# Interface substitutions in a nanobody against an ArsR-type helix-turn-helix protein

An arginine in a loop of the target, an HTH arsR-type domain-containing protein, stood out in the binding site: acidic, polar and hydrophobic side chains of the starting nanobody all converged on it. All structures and outcomes described here were computed predictions, unverified by measurement.

Target sequence: MDNKEIFNVFFREKPAMMLVELKNTKSEVYASSLAKTVDCTYSHVVKILQEMEKSGLVNFEKQGRLKLLTLTKTGSEIADHIDGIRMKL

Starting nanobody: QVQLQESGGGLVQPGGSLRLSCAASGSSVIAEDMGWYRQAPGKQREQVATIDVFGDTKYADSVKGRFTISRDNAKNTVYLQMNSLKPEDTAVYYCNALWHDDDNKVKESWGQGTQVTVSS

Here is the predicted structure of the unmutated complex.
Amino acid sequence: MDNKEIFNVFFREKPAMMLVELKNTKSEVYASSLAKTVDCTYSHVVKILQEMEKSGLVNFEKQGRLKLLTLTKTGSEIADHIDGIRMKL
Amino acid sequence: QVQLQESGGGLVQPGGSLRLSCAASGSSVIAEDMGWYRQAPGKQREQVATIDVFGDTKYADSVKGRFTISRDNAKNTVYLQMNSLKPEDTAVYYCNALWHDDDNKVKESWGQGTQVTVSS
């Protein structure tokens, strides 16, 4: 397999865009705002975020009735790598 | 702007059941958190149950084990299944939603309310 095929097998566009957006935004991020920014259905965004939280890439910080999304150290490092790859394409 | 429409209220005998529904509508809006509040005559409005987009719930102690909140994110709709109803559950039930506007500011919307009456 070439490197581009391997990348496409292991990296999905919407999860990658979500990590990059979480890294690069300066404002507080919630599931609704992220879904709008990456043009993804709410149901898909929620499922992806739950996978990321379980994998240690994103934290859900409870703020009353809201959950703020933040990157873990690992999630931030992966987002930096994705952004670096994206910029070279 | 989120607009909320409740349905499913009514008159029921003690021990009976009702299911409330609340649909949220508005351009490009999905509520971060939705829930049900109630206000009985002469009392302050109180939280009954809430549920967020991830499915995490919170219930008032007085309804735990009898009421179940659920939501359908695709329909932006929240439901309250009310079982084992008691006269003290009589109230106007209001749907509530927290959502974010285009400037990422938190907004709150209320429904007009639906009457639930538990009486012989």

Numbering was sequential along each chain, with no antibody scheme. The arginine, target R65, adjoined L66 and K67, and the site continued across a largely hydrophobic surface formed by Y42, V46, L49 and F60. Each mutant was made from, and compared with, the best design so far.

## The basic patch and the hydrophobic surface

The first mutant combined D to N at position 33, D to Y at position 52 and D to Q at position 56. Binder D33 had formed a salt bridge with target R65, as had D52 and D56 with target K67. With these substitutions, the modelled complex seemed far more loosely bound. No reliable pose emerged, plausibly because the basic patch had lost much of its countercharge.

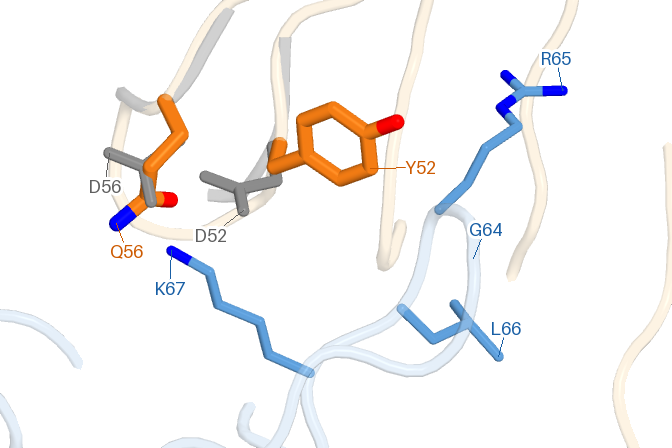
D to Q at position 56 and D to Y at position 52, overlaid on the earlier pose, with old side chains gray, new ones orange and target R65, L66 and K67 blue. The close-ups each come from a single predicted structure, whose polar contacts are dashed; the description keeps to bonds found in a majority of the models.

T to S at position 50, where threonine grazed target R65, likely left complex formation about unchanged. Serine made no persistent contact, suggesting that the methyl group had contributed little. Threonine was kept.

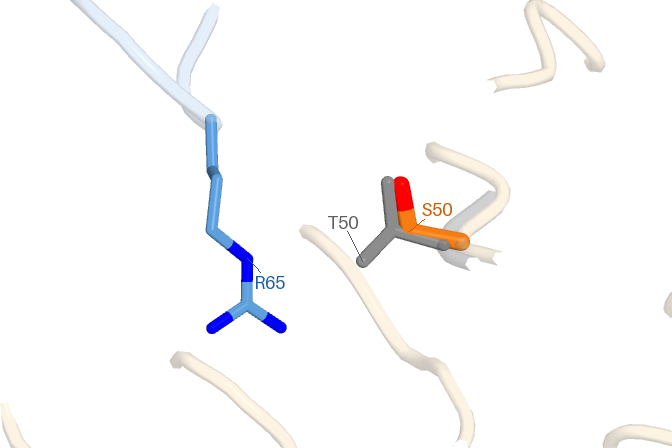
T to S at position 50, beside target R65.

F to V at position 54 replaced a CDR2 residue that lay against target V46, L49, Q50, F60 and K67 and hydrogen-bonded to Q50 through its backbone. The mutant's predicted affinity was lower. Valine reached only F60, probably being too small to span this surface. Elsewhere, binder A31 and V53 gained contacts, while binder Y37 lost its hydrogen bond to target R65.

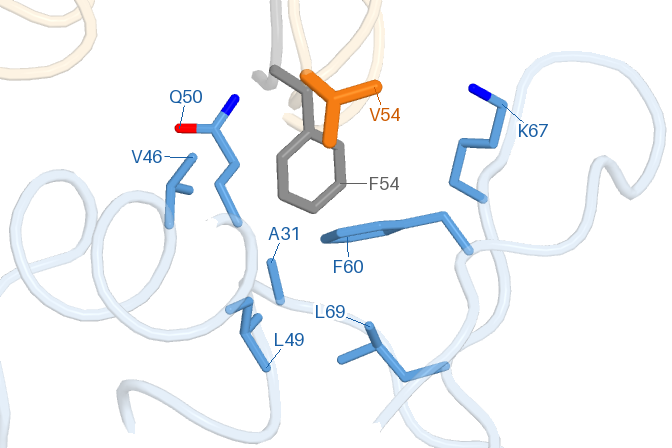
F to V at position 54, with target V46, L49, Q50 and F60.

V to I at position 53, L to S at position 98 and E to D at position 108 came together. The valine had touched target Y42 and V46, the leucine target R65 and L66, and the glutamate had paired with R65. As a result of these substitutions, computed affinity decreased sharply. The complex could not be modelled with confidence, and no single cause could be assigned.

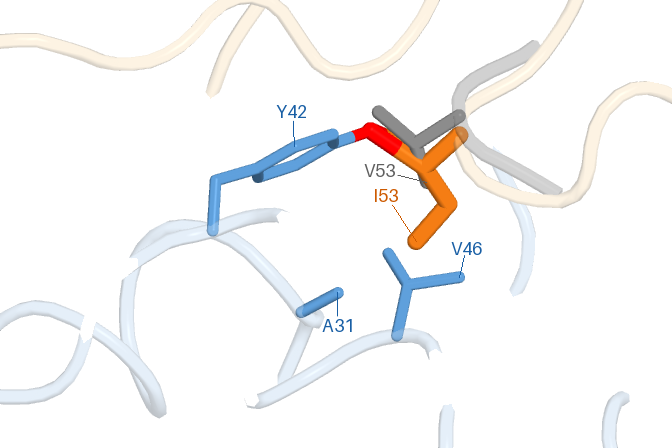
V to I at position 53, with target Y42 and V46.

When L to M at position 98 was introduced, replacing the CDR3 leucine that rested on target R65 and L66, looser binding was predicted. Methionine packed against R65 only. Losing L66 may have outweighed a new backbone hydrogen bond from binder A31 to target Y42.

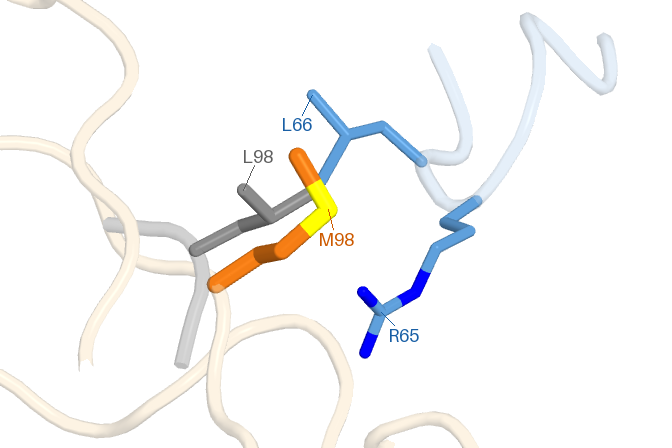
L to M at position 98, with target R65 and L66.

For F to I at position 54, where the ring spanned the target surface from V46 to F60 and K67, predicted binding worsened. Isoleucine kept the backbone bond to target Q50 but packed only against F60, and binder Y37 and N104 lost hydrogen bonds while D101 gained one. Hydrophobicity alone apparently could not replace a broad ring.

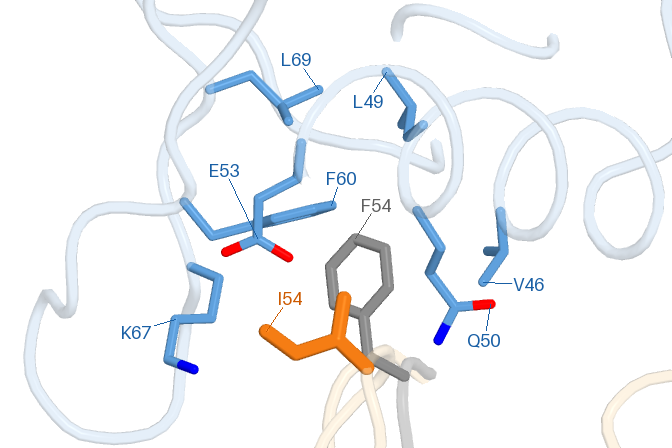
F to I at position 54, with target V46, L49, Q50 and F60.

With L to Y at position 98, again replacing the leucine on target R65 and L66, the modelled complex seemed more loosely bound. Tyrosine retained both contacts and binder A31 bonded to target Y42, but binder E108 lost its salt bridge with R65. The bulkier ring may have disturbed the arginine's other partners.

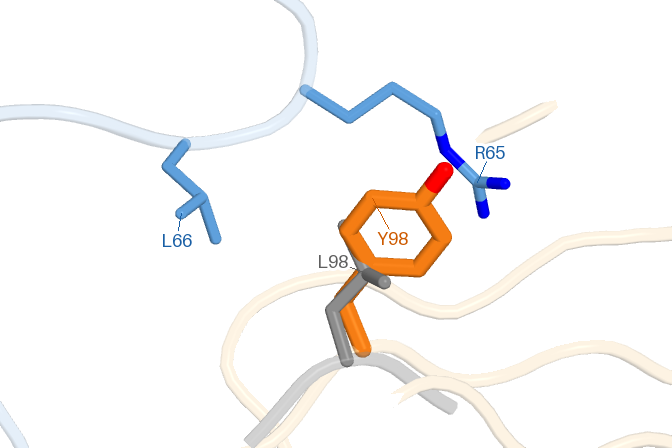
L to Y at position 98, with target R65 and L66.

## Target S32 and the central contacts

E to W at position 32, D to H at position 52 and L to W at position 98 were combined. Binder E32 had hydrogen-bonded to the side chain and backbone of target S32 and touched L66; the aspartate had paired with target K67, and the leucine had covered R65 and L66. The combination was predicted to disfavor complex formation strongly. No dependable pose was found, perhaps reflecting both added bulk and lost charge.

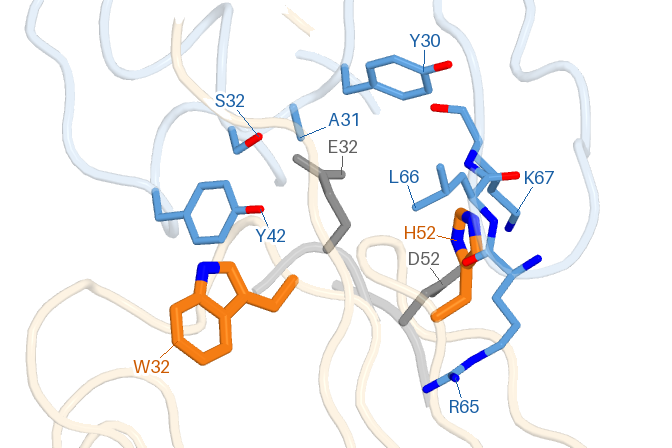
E to W at position 32 and D to H at position 52, overlaid on the earlier pose near target S32, L66 and K67.

Another mutant carried E to L at position 32, T to Q at position 50 and V to L at position 106. The original residues had, respectively, bonded to target S32, brushed target R65 and leaned on target L66. Its expected affinity was far lower. Its placement was uncertain; leucine could not have reproduced the glutamate's hydrogen bonds, but that effect was not isolated.

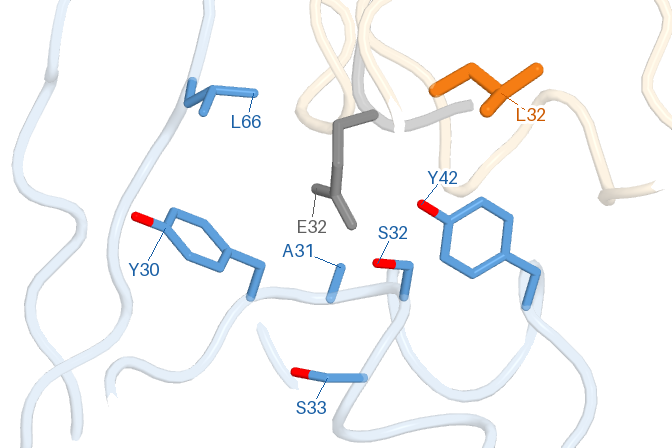
E to L at position 32, overlaid on the earlier pose near target S32 and L66.

D to G at position 33, F to W at position 54 and L to F at position 98 altered, respectively, a salt bridge to target R65, the ring against target F60 and its neighbors, and the packing on target R65 and L66. In consequence, predicted affinity fell steeply. Without a trustworthy pose, the contributions could not be separated.

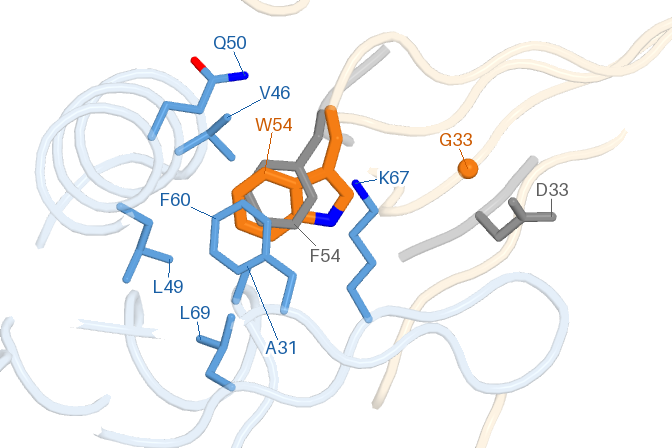
F to W at position 54 and D to G at position 33, with target V46, F60 and K67.

When F to Y at position 54 added a hydroxyl to the ring lying on target V46, L49, Q50, F60 and K67, predicted binding stayed about level. Tyrosine reproduced every contact, suggesting that the ring was what mattered. Phenylalanine was retained.

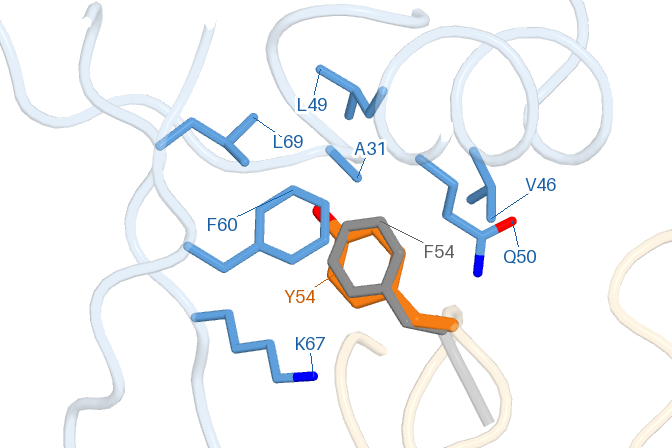
F to Y at position 54, with target V46, L49, Q50 and F60.

## The rim around target Y42, Y30 and E28

For A to R at position 31, where alanine only skimmed target Y42, modelled binding worsened. Arginine formed a backbone hydrogen bond to Y42, so the contacts did not explain the decline.

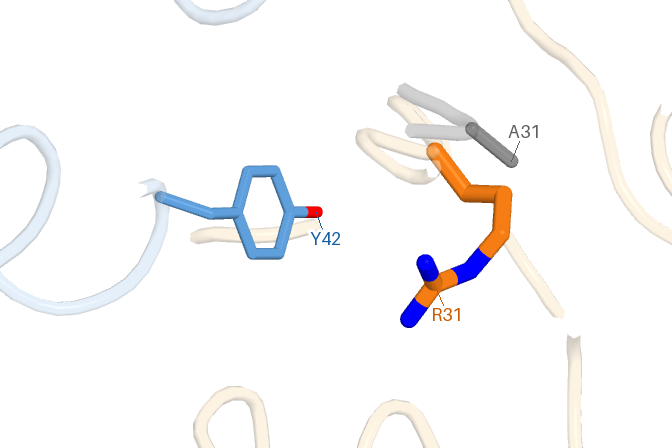
A to R at position 31, beside target Y42.

With I to D at position 30, where isoleucine had rested against target Y42, the modelled complex seemed more tightly bound, and this mutant became the best design so far. Aspartate touched both target Y42 and S32, and binder A31 gained a backbone bond to Y42. That bond had also appeared in less favorable mutants, so a better fit of the polar side chain was perhaps the likelier reason.

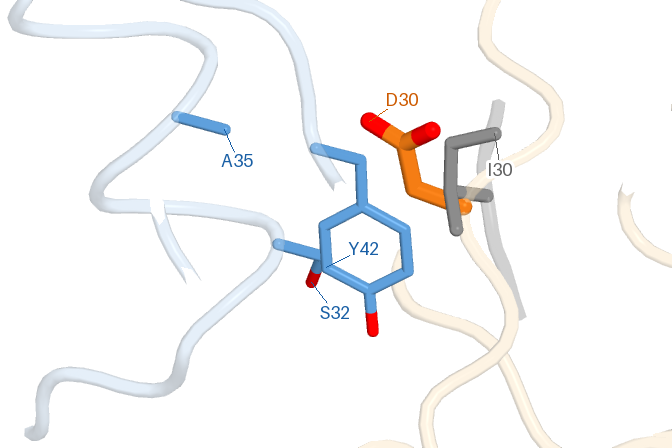
I to D at position 30, with target S32, A35 and Y42.

H to I at position 100 replaced a histidine that contacted target Y30 and L66 and, in this design, made a backbone hydrogen bond to target K36. The substitution likely favored complex formation and was carried forward. Isoleucine touched only Y30, and binder D30 lost its contact with target S32, so the contacts did not account for the gain.

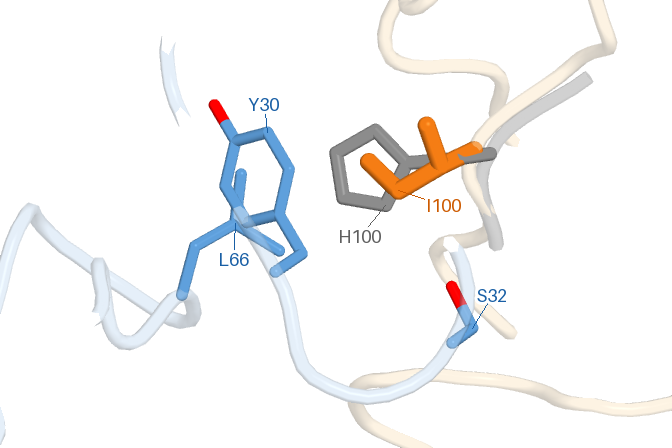
H to I at position 100, with target Y30, S32 and L66.

N to W at position 104 exchanged an asparagine that hydrogen-bonded to the backbone of target E28. The mutant's predicted affinity was far lower than that of the best design so far. This substitution alone left no credible pose, suggesting that the hydrogen bond mattered, that tryptophan did not fit, or both.

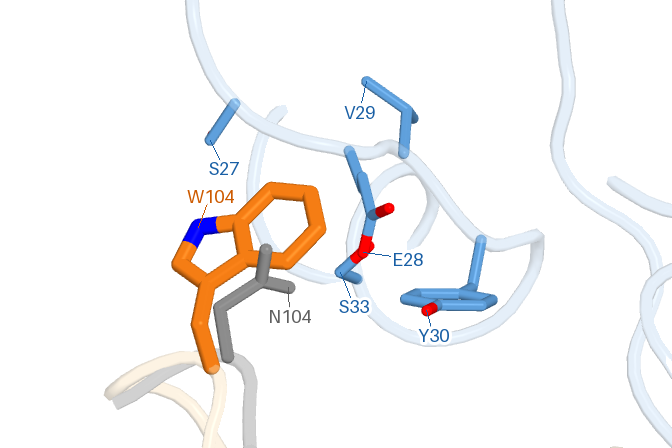
N to W at position 104, overlaid on the earlier pose near target S27, E28 and Y30.

## The surroundings of target R65 and K62

A to I at position 31, K to N at position 58 and N to S at position 96 were made together. The alanine's backbone had bonded to target Y42, the lysine had no lasting contact, and the asparagine had bonded to target R65. As a result, computed affinity increased, and all three were kept. Both hydrogen bonds persisted, binder N58 brushed target K62, and binder T50 now packed against R65. A closer fit around the arginine may have helped, although no substitution could be credited individually.

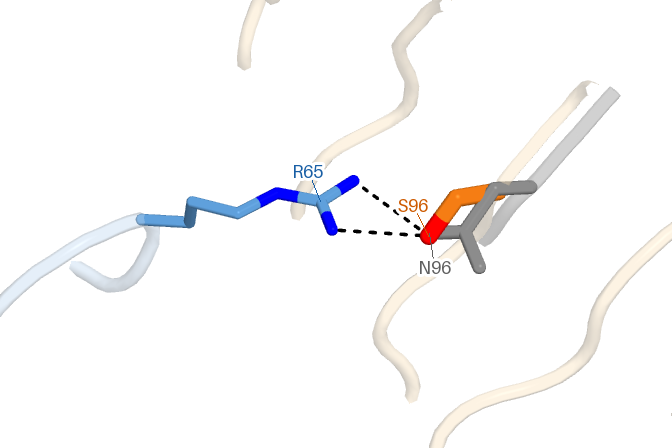
N to S at position 96, beside target R65.

T to N at position 50, F to L at position 54 and N to L at position 58 changed the residues facing target R65, the hydrophobic surface and K62, respectively. When they were introduced, much looser binding was predicted. Binder N50 merely grazed R65, L54 retained only target F60 and K67, and L58 made no stable contact. The reduced coverage at position 54 resembled that of the other aliphatic replacements and probably contributed.

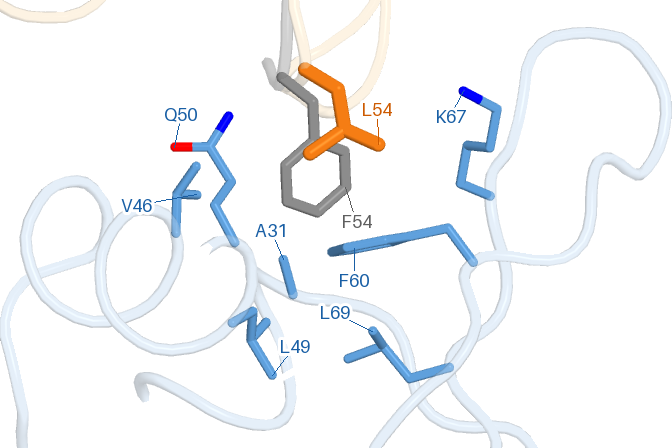
F to L at position 54, with target V46, L49, F60 and K67.

## The resulting interface

The best design overall carried D30, I31, N58, S96 and I100 and was predicted, in a confidently modelled complex, to bind far better than the starting nanobody.

Final nanobody: QVQLQESGGGLVQPGGSLRLSCAASGSSVDIEDMGWYRQAPGKQREQVATIDVFGDTNYADSVKGRFTISRDNAKNTVYLQMNSLKPEDTAVYYCSALWIDDDNKVKESWGQGTQVTVSS

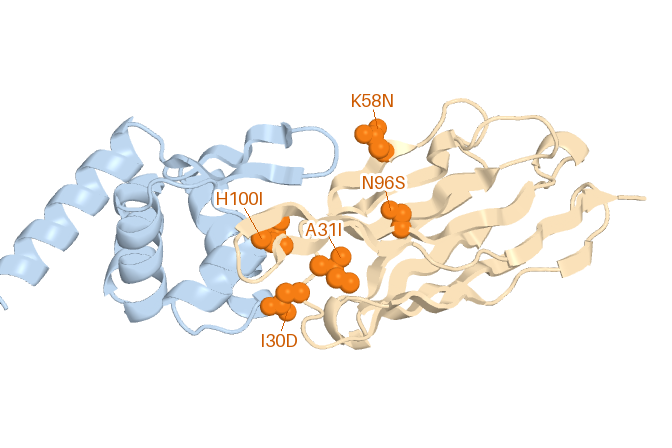
The whole final complex, with the target pale blue, the binder pale orange and side chains that differ from the start as orange spheres.

The predictions favored a binder that met the target's basic residues with acids: D33 and E108 for target R65, D52 and D56 for target K67, and D102 for target K36, although none was varied alone. They also favored phenylalanine or tyrosine at position 54 across the hydrophobic surface, leucine at 98 against target R65 and L66, and hydrogen-bonding side chains at 32 and 104 for target S32 and E28. At the rim, aspartate at 30 and isoleucine at 100 were preferred, and I31, N58 and S96 were favored as a set. The predictions argued against aliphatic residues at 54, methionine or tyrosine at 98, arginine at 31, tryptophan at 104, and combinations that removed acids from the interface.